The target is a phage tail terminator family protein from an unclassified Exiguobacterium.

Target sequence: MNPRQSSILRYIQSVLNARSGELKYQKVYDDEVPSDFVTPSIYVTPIQYDRITGSAGQSKREAVCAIVFYREKRKQAHWDASCVIDALAVAGYKVAHYEGNTKTDSHLKIRDASVRMVEGGPTNVKAAVLTLVWHEWTDIDRERGPLATTISNELA

Starting minibinder sequence: MEKFYMKLFLEALQEGMEEGMKEYRKMRKRSSRRRSRSRDRDMDEFKERFFEKAYEKFEKKLNS

Computed backbone of the complex, before any changes:
Amino acid sequence: MNPRQSSILRYIQSVLNARSGELKYQKVYDDEVPSDFVTPSIYVTPIQYDRITGSAGQSKREAVCAIVFYREKRKQAHWDASCVIDALAVAGYKVAHYEGNTKTDSHLKIRDASVRMVEGGPTNVKAAVLTLVWHEWTDIDRERGPLATTISNELA
Amino acid sequence: MEKFYMKLFLEALQEGMEEGMKEYRKMRKRSSRRRSRSRDRDMDEFKERFFEKAYEKFEKKLNS
């Protein structure tokens, strides 16, 4: 799991734990889509990056990640995602950056956060999607270790 | 059964995100070139394209 995904997940879990749910109520998936999902669970998509040119020739990336909350009821999924988006607003749209268990001195600055309920299919999937958007400077060489794993998934 | 649909949706979501991001980038370039638009409006359009692509792929997976 990319450190940015892990940092986002850690933030989400801290928000949901503060309410009454323990982490044991939610399973986390982030790579292969499992054939047997449990509720409650969270799925974290791979980060989608597009390069954008920064000022003065600096390279930066626009990053998008989706967090899918899967619950026994649609309202529960919506509530979980809504709690996270509300907490982000209170925190000024900053997510503490972690590498492993070590908090760094930086943040992910969330430029956009939105929630949608999943619609469609013969039976509506009881899931909500939280979409997060942020920017990164592309000369961050710390990405090479975790990104090597992510790149391998794409090549496999 | 519901878990099967969840799997198909997650696969479609990942594919749709990739395509939606590419389309959003094209839209941003056009918007910047013509005139400045509200950043919130551009982001709303991105999210619509993102989900539109995801649901197109989800429907295809459901019918295959």

All structures and binding outcomes here are computed predictions, with no experimental measurement behind them.

## Candidate 1: Q14R/F50L

The predicted verdict on Q14R/F50L is improved binding over the starting design. In binder helix 1, Gln14 hydrogen-bonds to target Tyr43 and rests against Pro46. Arg14 keeps the Pro46 contact and trades the hydrogen bond for a salt bridge and a backbone hydrogen bond with target Asp31. In helix 2, Phe50 only grazes target Ala66 and Thr131, and Leu50 only grazes Val64. The mutations arrive together, so neither can take the credit alone. Both are carried forward in the current lead.

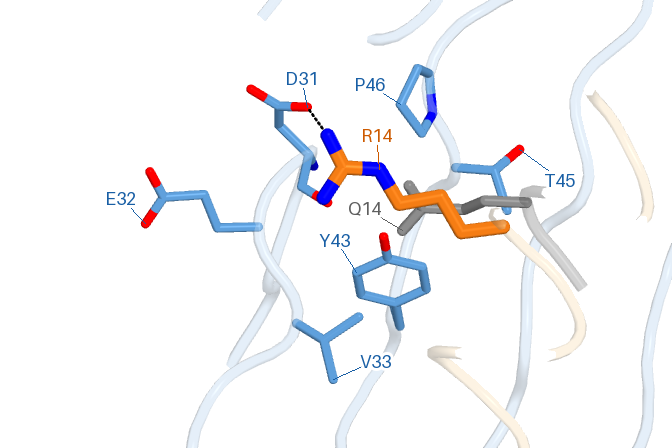
Q14R near target Asp31, Tyr43 and Pro46, with the old side chain in gray, the new one in orange and target residues in blue. Dashes in these pictures mark polar contacts in a single prediction; only those that persist from model to model count as bonds in the text.

## Candidate 2: K47M

The computed effect of K47M on binding is neutral. Lys47, in binder helix 2, forms a salt bridge with target Asp112 and a hydrogen bond with Ser114. Methionine gives up both but lies against target Asp112, Ala113, Thr131 and Val133. Broader nonpolar contact plausibly offsets the lost polar bonds. The current lead keeps Lys47.

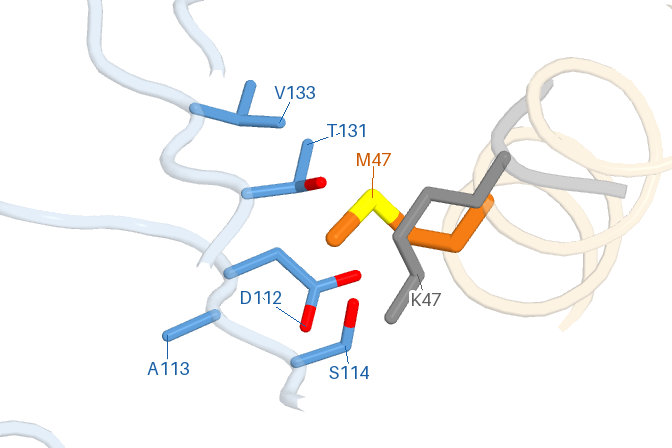
K47M beside target Asp112, Ala113, Ser114, Thr131 and Val133.

## Candidate 3: K3D/M17R

Flagging K3D/M17R: predicted to be far looser than the current lead. In binder helix 1, Lys3 pairs with target Asp36 and bonds to the Phe37 backbone, while Met17 sits among target Thr45, Val64, Cys65 and Ala66. The mutant cannot be placed reliably on the target, so its contacts are unknown. Aspartate may repel Asp36, and arginine may force a charge into a largely nonpolar patch, but the two effects cannot be separated. Both mutations are dropped.

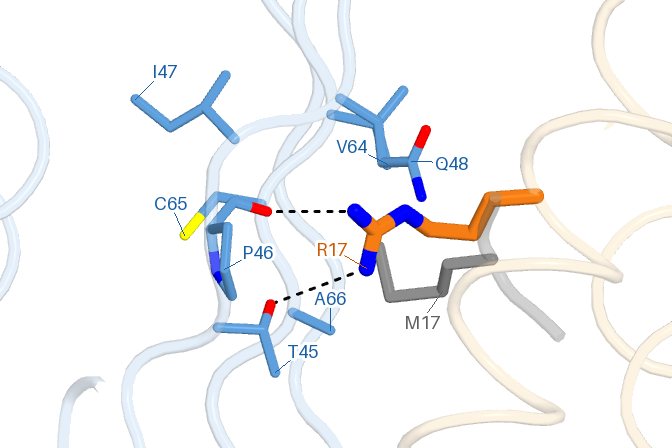
M17R with target Thr45, Gln48, Val64, Cys65 and Ala66.

## Candidate 4: K3F/R25S

With K3F/R25S, the design is expected to rank alongside the current lead as a binder. Binder Phe3 replaces the lysine's polar bonds to target Asp36 and Phe37 with packing against Phe37. Further along helix 1, Arg25 bonds to the backbone of target Tyr49 and pairs with Asp50, whereas Ser25 simply hydrogen-bonds to Asp50. Binder Glu18 and Phe58 also pick up target Gln48 and Gly120, respectively. The lost salt bridges seem replaceable, at least in this combination. Neither mutation is kept.

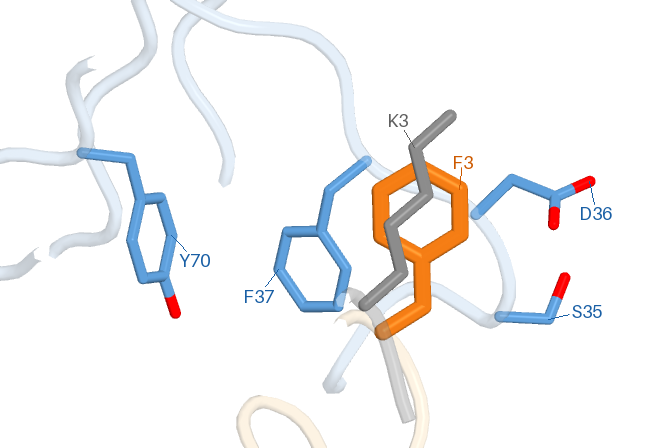
K3F next to target Ser35, Asp36, Phe37 and Tyr70.

## Candidate 5: R14L

Relative to the current lead, R14L is predicted to be neutral for binding. Binder Leu14 loses the arginine's links to target Asp31 and Pro46 and settles against Tyr43 and Thr45. Binder Leu13 also loses touch with target Thr45, and binder Met21 with target Tyr49. The Asp31 salt bridge therefore looks dispensable, perhaps because nonpolar packing can stand in for it. Arg14 stays.

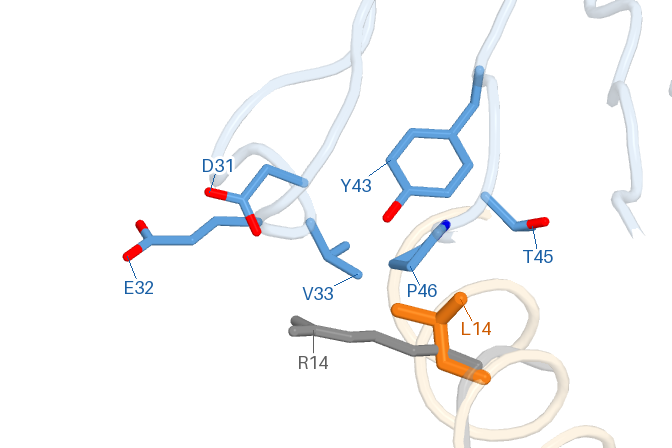
R14L among target Asp31, Tyr43, Thr45 and Pro46.

## Candidate 6: F58Y

F58Y versus the current lead logs as equivalent in predicted binding. Phe58, late in binder helix 2, only skims the target loop at Glu119, Gly120 and Gly121. Tyr58 is just as peripheral, brushing target Glu119, Gly120 and Val125, and binder Tyr55 stops packing against Glu119. The added hydroxyl finds no steady bonding partner on the target, which may explain the indifference. Phe58 stays.

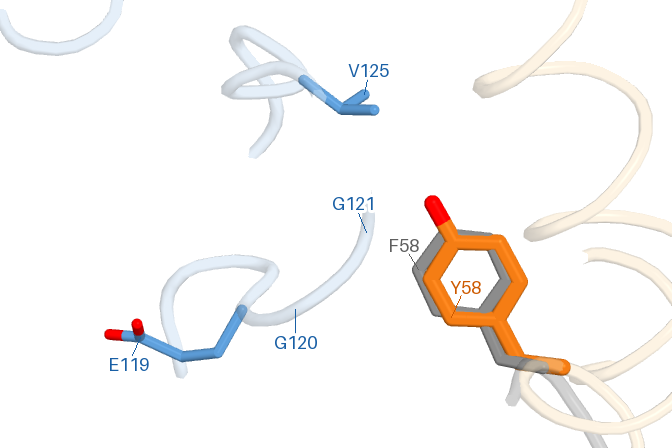
F58Y beside target Glu119, Gly120, Gly121 and Val125.

## Candidate 7: Y55L

The modelled verdict on Y55L is unchanged binding. Tyr55, in binder helix 2, leans on target Glu119 and hydrogen-bonds to its backbone. Leucine cannot make that bond and touches target Val118 instead. Elsewhere, binder Tyr5 shifts from target Pro122 to Thr123, binder Phe9 gains target Val125, and binder Arg28 bonds to the backbone of target Arg51. These adjustments appear to balance the loss. The mutation is not kept.

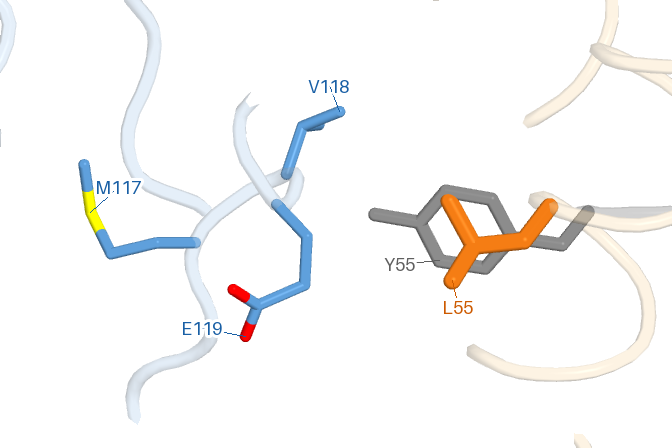
Y55L with target Met117, Val118 and Glu119.

## Candidate 8: M6L

The predicted effect of M6L on binding is favorable. Met6, in binder helix 1, occupies a hydrophobic patch formed by target Phe37, Tyr70, Val125 and Ala127. Leu6 keeps all but Ala127, and new packing appears along the helix: binder Lys3 on target Phe37, binder Tyr5 on target Thr123, and binder Glu18 on target Gln48. A shorter, less flexible side chain that is still hydrophobic may let the helix seat better. M6L joins the current lead.

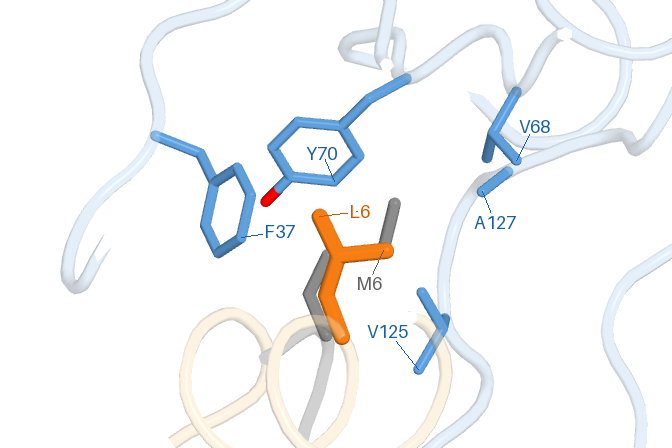
M6L among target Phe37, Val68, Tyr70, Val125 and Ala127.

## Candidate 9: L6S

Flagging L6S: expected to be much looser than the current lead. Binder Ser6 still touches target Phe37 and Tyr70 and even hydrogen-bonds to Tyr70, but it no longer reaches Val125. Binder Glu2 also loses its hold on target Tyr70 and Val125. Serine probably underfills a patch that both leucine and methionine cover, and the new hydrogen bond seems poor compensation. Leu6 stays.

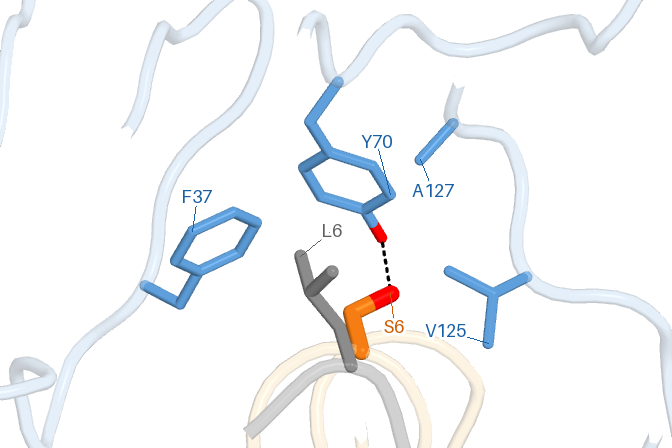
L6S with target Phe37, Tyr70, Val125 and Ala127.

## Candidate 10: K7E/E48Q

With K7E/E48Q, predicted binding ranks below that of the current lead. In binder helix 1, Lys7 lies against target Ser35 and Phe37, whereas Glu7 touches Val33. In helix 2, Glu48 forms a salt bridge with target Arg116, whereas Gln48 holds no lasting contact. Binder Glu2 also loses its hydrogen bond to target Tyr70. The cost could come from the broken salt bridge, from a new negative charge beside an acidic target loop, or from both. Neither mutation is kept.

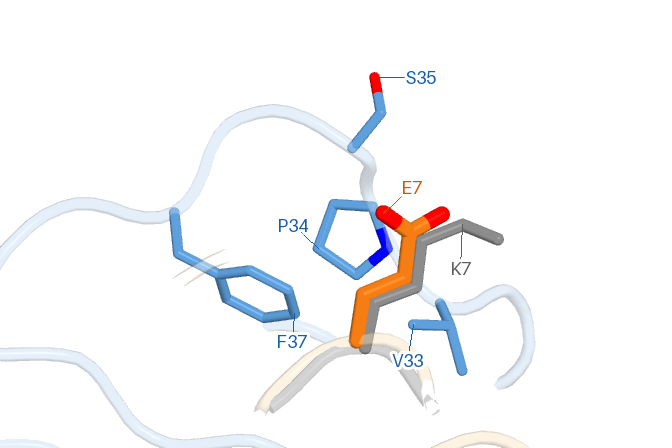
K7E near target Val33, Pro34, Ser35 and Phe37.

## Candidate 11: E2Y

Relative to the current lead, E2Y is predicted to be detrimental to binding. Glu2, at the start of binder helix 1, nestles against target Tyr70, Val125 and Lys126. It hydrogen-bonds to Tyr70 and the Lys126 backbone and forms a salt bridge with Lys126. Tyr2 sustains no contact with the target. The site appears to suit a carboxylate, which can both accept hydrogen bonds and balance the lysine's charge. Glu2 stays.

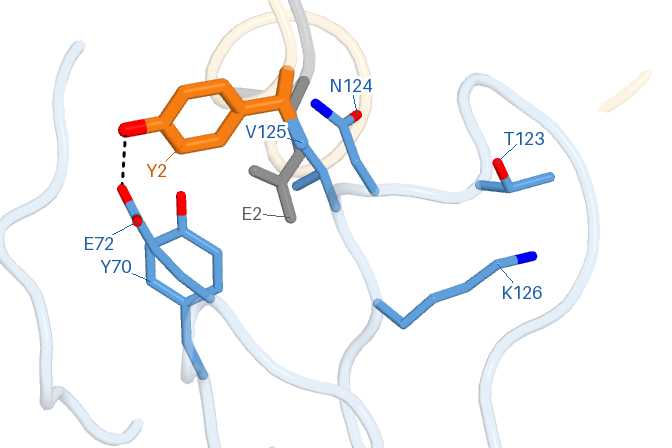
E2Y beside target Tyr70, Val125 and Lys126.

## Candidate 12: S36R

S36R versus the current lead logs as equivalent in computed binding. Position 36 lies in the loop between the binder's helices, and neither serine nor arginine engages the target steadily from there. The added charge apparently has no partner within easy reach. Ser36 stays.

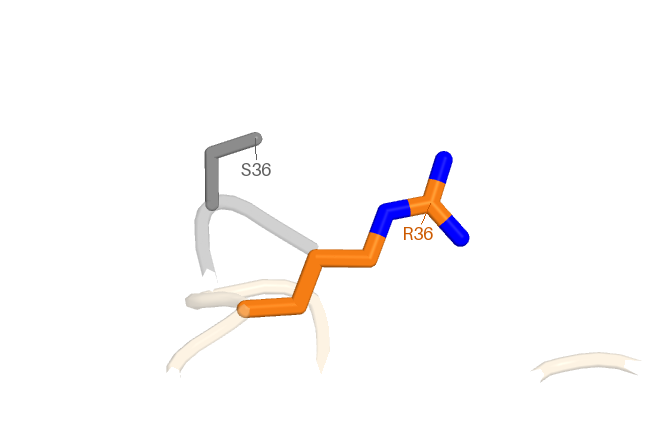
S36R, with no target residue close enough to be drawn.

## Candidate 13: R39W

The predicted verdict on R39W is improved binding. Arg39, early in binder helix 2, sits close to target Arg111, putting like charges side by side. Trp39 instead lies against Arg111 and target Glu62 and hydrogen-bonds to Glu62. The gain plausibly comes from removing repulsion while adding a broad ring with an NH donor. It survives some losses elsewhere, including the salt bridge from binder Arg28 to target Asp50. R39W joins the current lead.

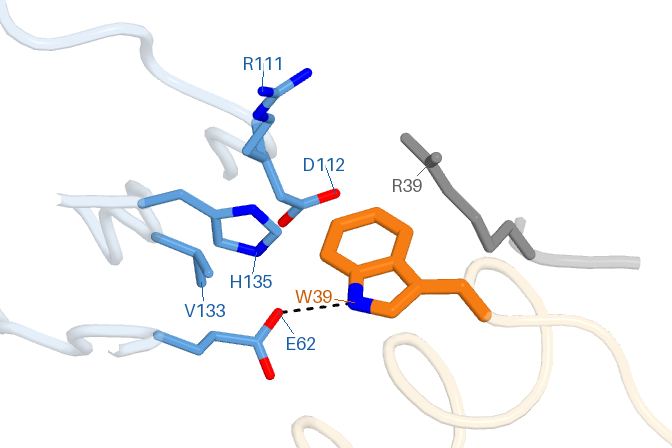
R39W with target Glu62, Arg111, Asp112, Val133 and His135.

## Candidate 14: F51M

The computed effect of F51M on binding is strongly detrimental. Phe51, in binder helix 2, spans target Arg116 and Val129, while Met51 retains only Arg116. Binder Trp39 also loses its packing with target Glu62, and binder Lys47 its bond to target Ser114. New contacts, such as a salt bridge from binder Arg28 to target Glu62, do not rescue it. Hydrophobicity alone seems insufficient here, and the flat, rigid ring may be what seats helix 2. Phe51 stays.

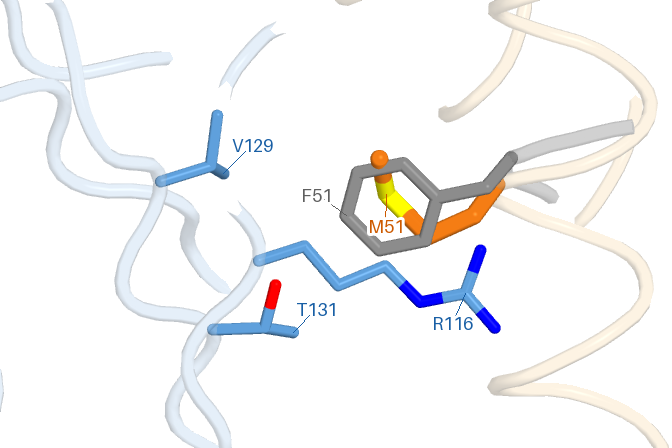
F51M next to target Arg116, Val129 and Thr131.

## Candidate 15: K29R/S36R

Flagging K29R/S36R: probably indistinguishable from the current lead in modelled binding. Lys29, in binder helix 1, has no stable partner on the target, while Arg29 forms a salt bridge with target Asp50. Binder position 36 remains unengaged. The new ion pair may add little because it lies at the interface edge, where water competes for both charges. Neither mutation is kept.

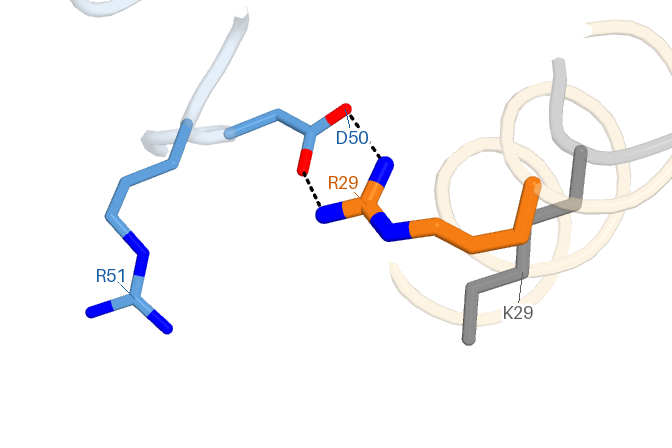
K29R near target Asp50 and Arg51.

## Candidate 16: Y24L

With Y24L, the design is expected to rank below the current lead as a binder. Tyr24, in binder helix 1, rests on target Glu62 and hydrogen-bonds to it. Leu24 has no side-chain donor and hardly reaches Glu62. The bonds from binder Trp39 to target Glu62 and from binder Lys47 to target Ser114 also disappear, although binder Arg28 gains salt bridges with target Asp50 and Glu62. Tyr24 may help organize the bonding around Glu62, and it is retained.

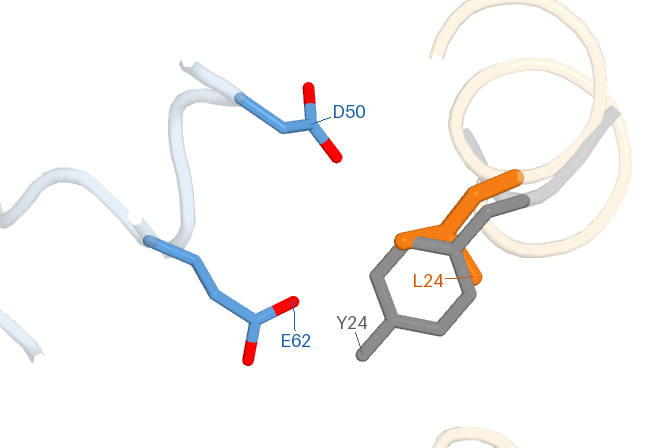
Y24L beside target Asp50 and Glu62.

## Candidate 17: S36R

Relative to the current lead, which now carries Trp39, S36R is predicted to be neutral for binding. As before, neither serine nor arginine in this binder loop makes lasting contact with the target. The nearby tryptophan does not appear to change that, and Ser36 stays.

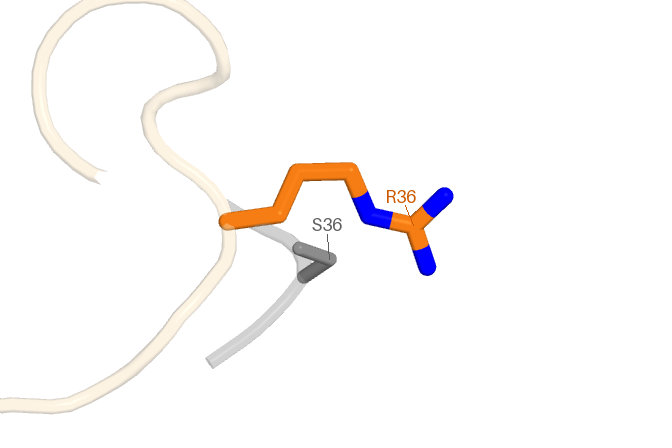
S36R, with no target residue near enough to appear.

## Candidate 18: Y5E

Y5E versus the current lead logs as equivalent in predicted binding. Tyr5, in binder helix 1, rests on target Pro122. Glu5 touches target Gly121, Pro122, Thr123 and Val125 and hydrogen-bonds to both the backbone and side chain of Thr123. The richer contacts do not explain the flat result, though the cost of stripping water from a carboxylate might cancel their benefit. Tyr5 stays.

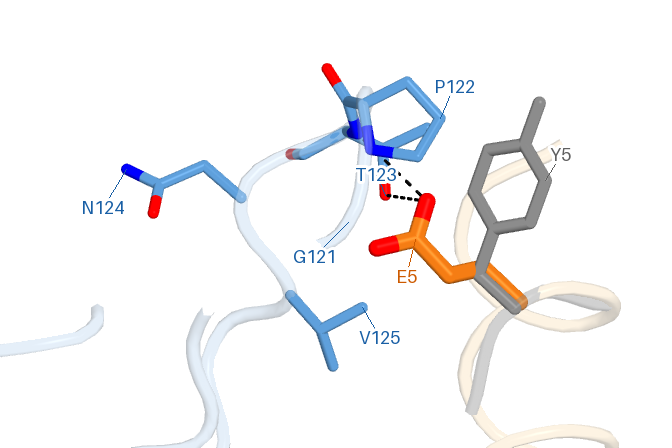
Y5E with target Gly121, Pro122, Thr123, Asn124 and Val125.

## Candidate 19: W39R/F51M

The computed verdict on W39R/F51M is greatly reduced binding. In binder helix 2, Arg39 gives up the tryptophan's contacts with target Glu62 and Arg111 and merely brushes Ile52. Met51 only grazes target Arg116 and Thr131, where phenylalanine covers Arg116 and Val129. Candidates 13 and 14 separately favor Trp39 and Phe51, so both mutations probably contribute. Neither is kept.

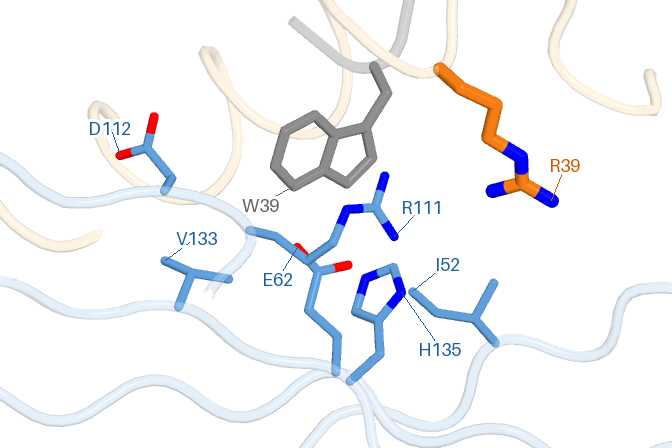
W39R among target Ile52, Glu62, Arg111 and Asp112.

## Final design

The best design is candidate 13, which carries M6L/Q14R/R39W/F50L. Its interface is modelled with confidence, and it is predicted to bind far better than the starting design.

Final sequence: MEKFYLKLFLEALREGMEEGMKEYRKMRKRSSRRRSRSWDRDMDEFKERLFEKAYEKFEKKLNS

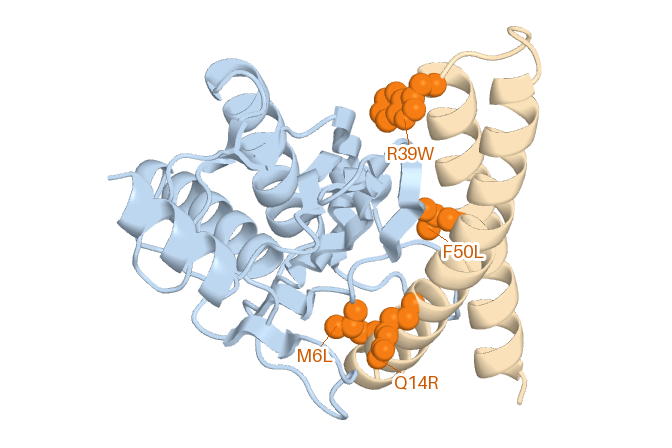
The whole final complex, with the target in pale blue, the binder in pale orange and the side chains that differ from the start as orange spheres.

## What this target wants

The predictions favor two helices laying a hydrophobic face across the target's strands and neighboring loops. Binder position 6 needs nonpolar bulk against target Phe37, Tyr70 and Val125, with leucine ahead of methionine and serine far behind leucine. Binder position 51 strongly prefers phenylalanine to methionine over target Arg116 and Val129. Binder Phe9, Leu10, Met17 and Met21 add to the modelled core, although none is tested alone.

Around that core, the predictions favor an acidic residue at binder position 2 for target Tyr70 and Lys126. They also favor aromatic hydrogen-bond donors, tyrosine at binder position 24 and tryptophan at 39, for target Glu62. Arg14 and Leu50 improve the binder's ranking as a pair, but leucine serves about as well at 14. Binder positions 5, 29, 36, 47, 55 and 58 tolerate the substitutions tried, and extra contacts there bring no clear predicted gain.

The predictions argue against a small polar residue at binder position 6, a positive charge facing target Arg111, and the loss of binder Glu2, Tyr24 or Phe51. They also disfavor K3D/M17R and K7E/E48Q. Although tested only as pairs, these suggest keeping charge out of the nonpolar core, avoiding new acidic residues near target Asp36, and preserving the salt bridge from binder Glu48 to target Arg116.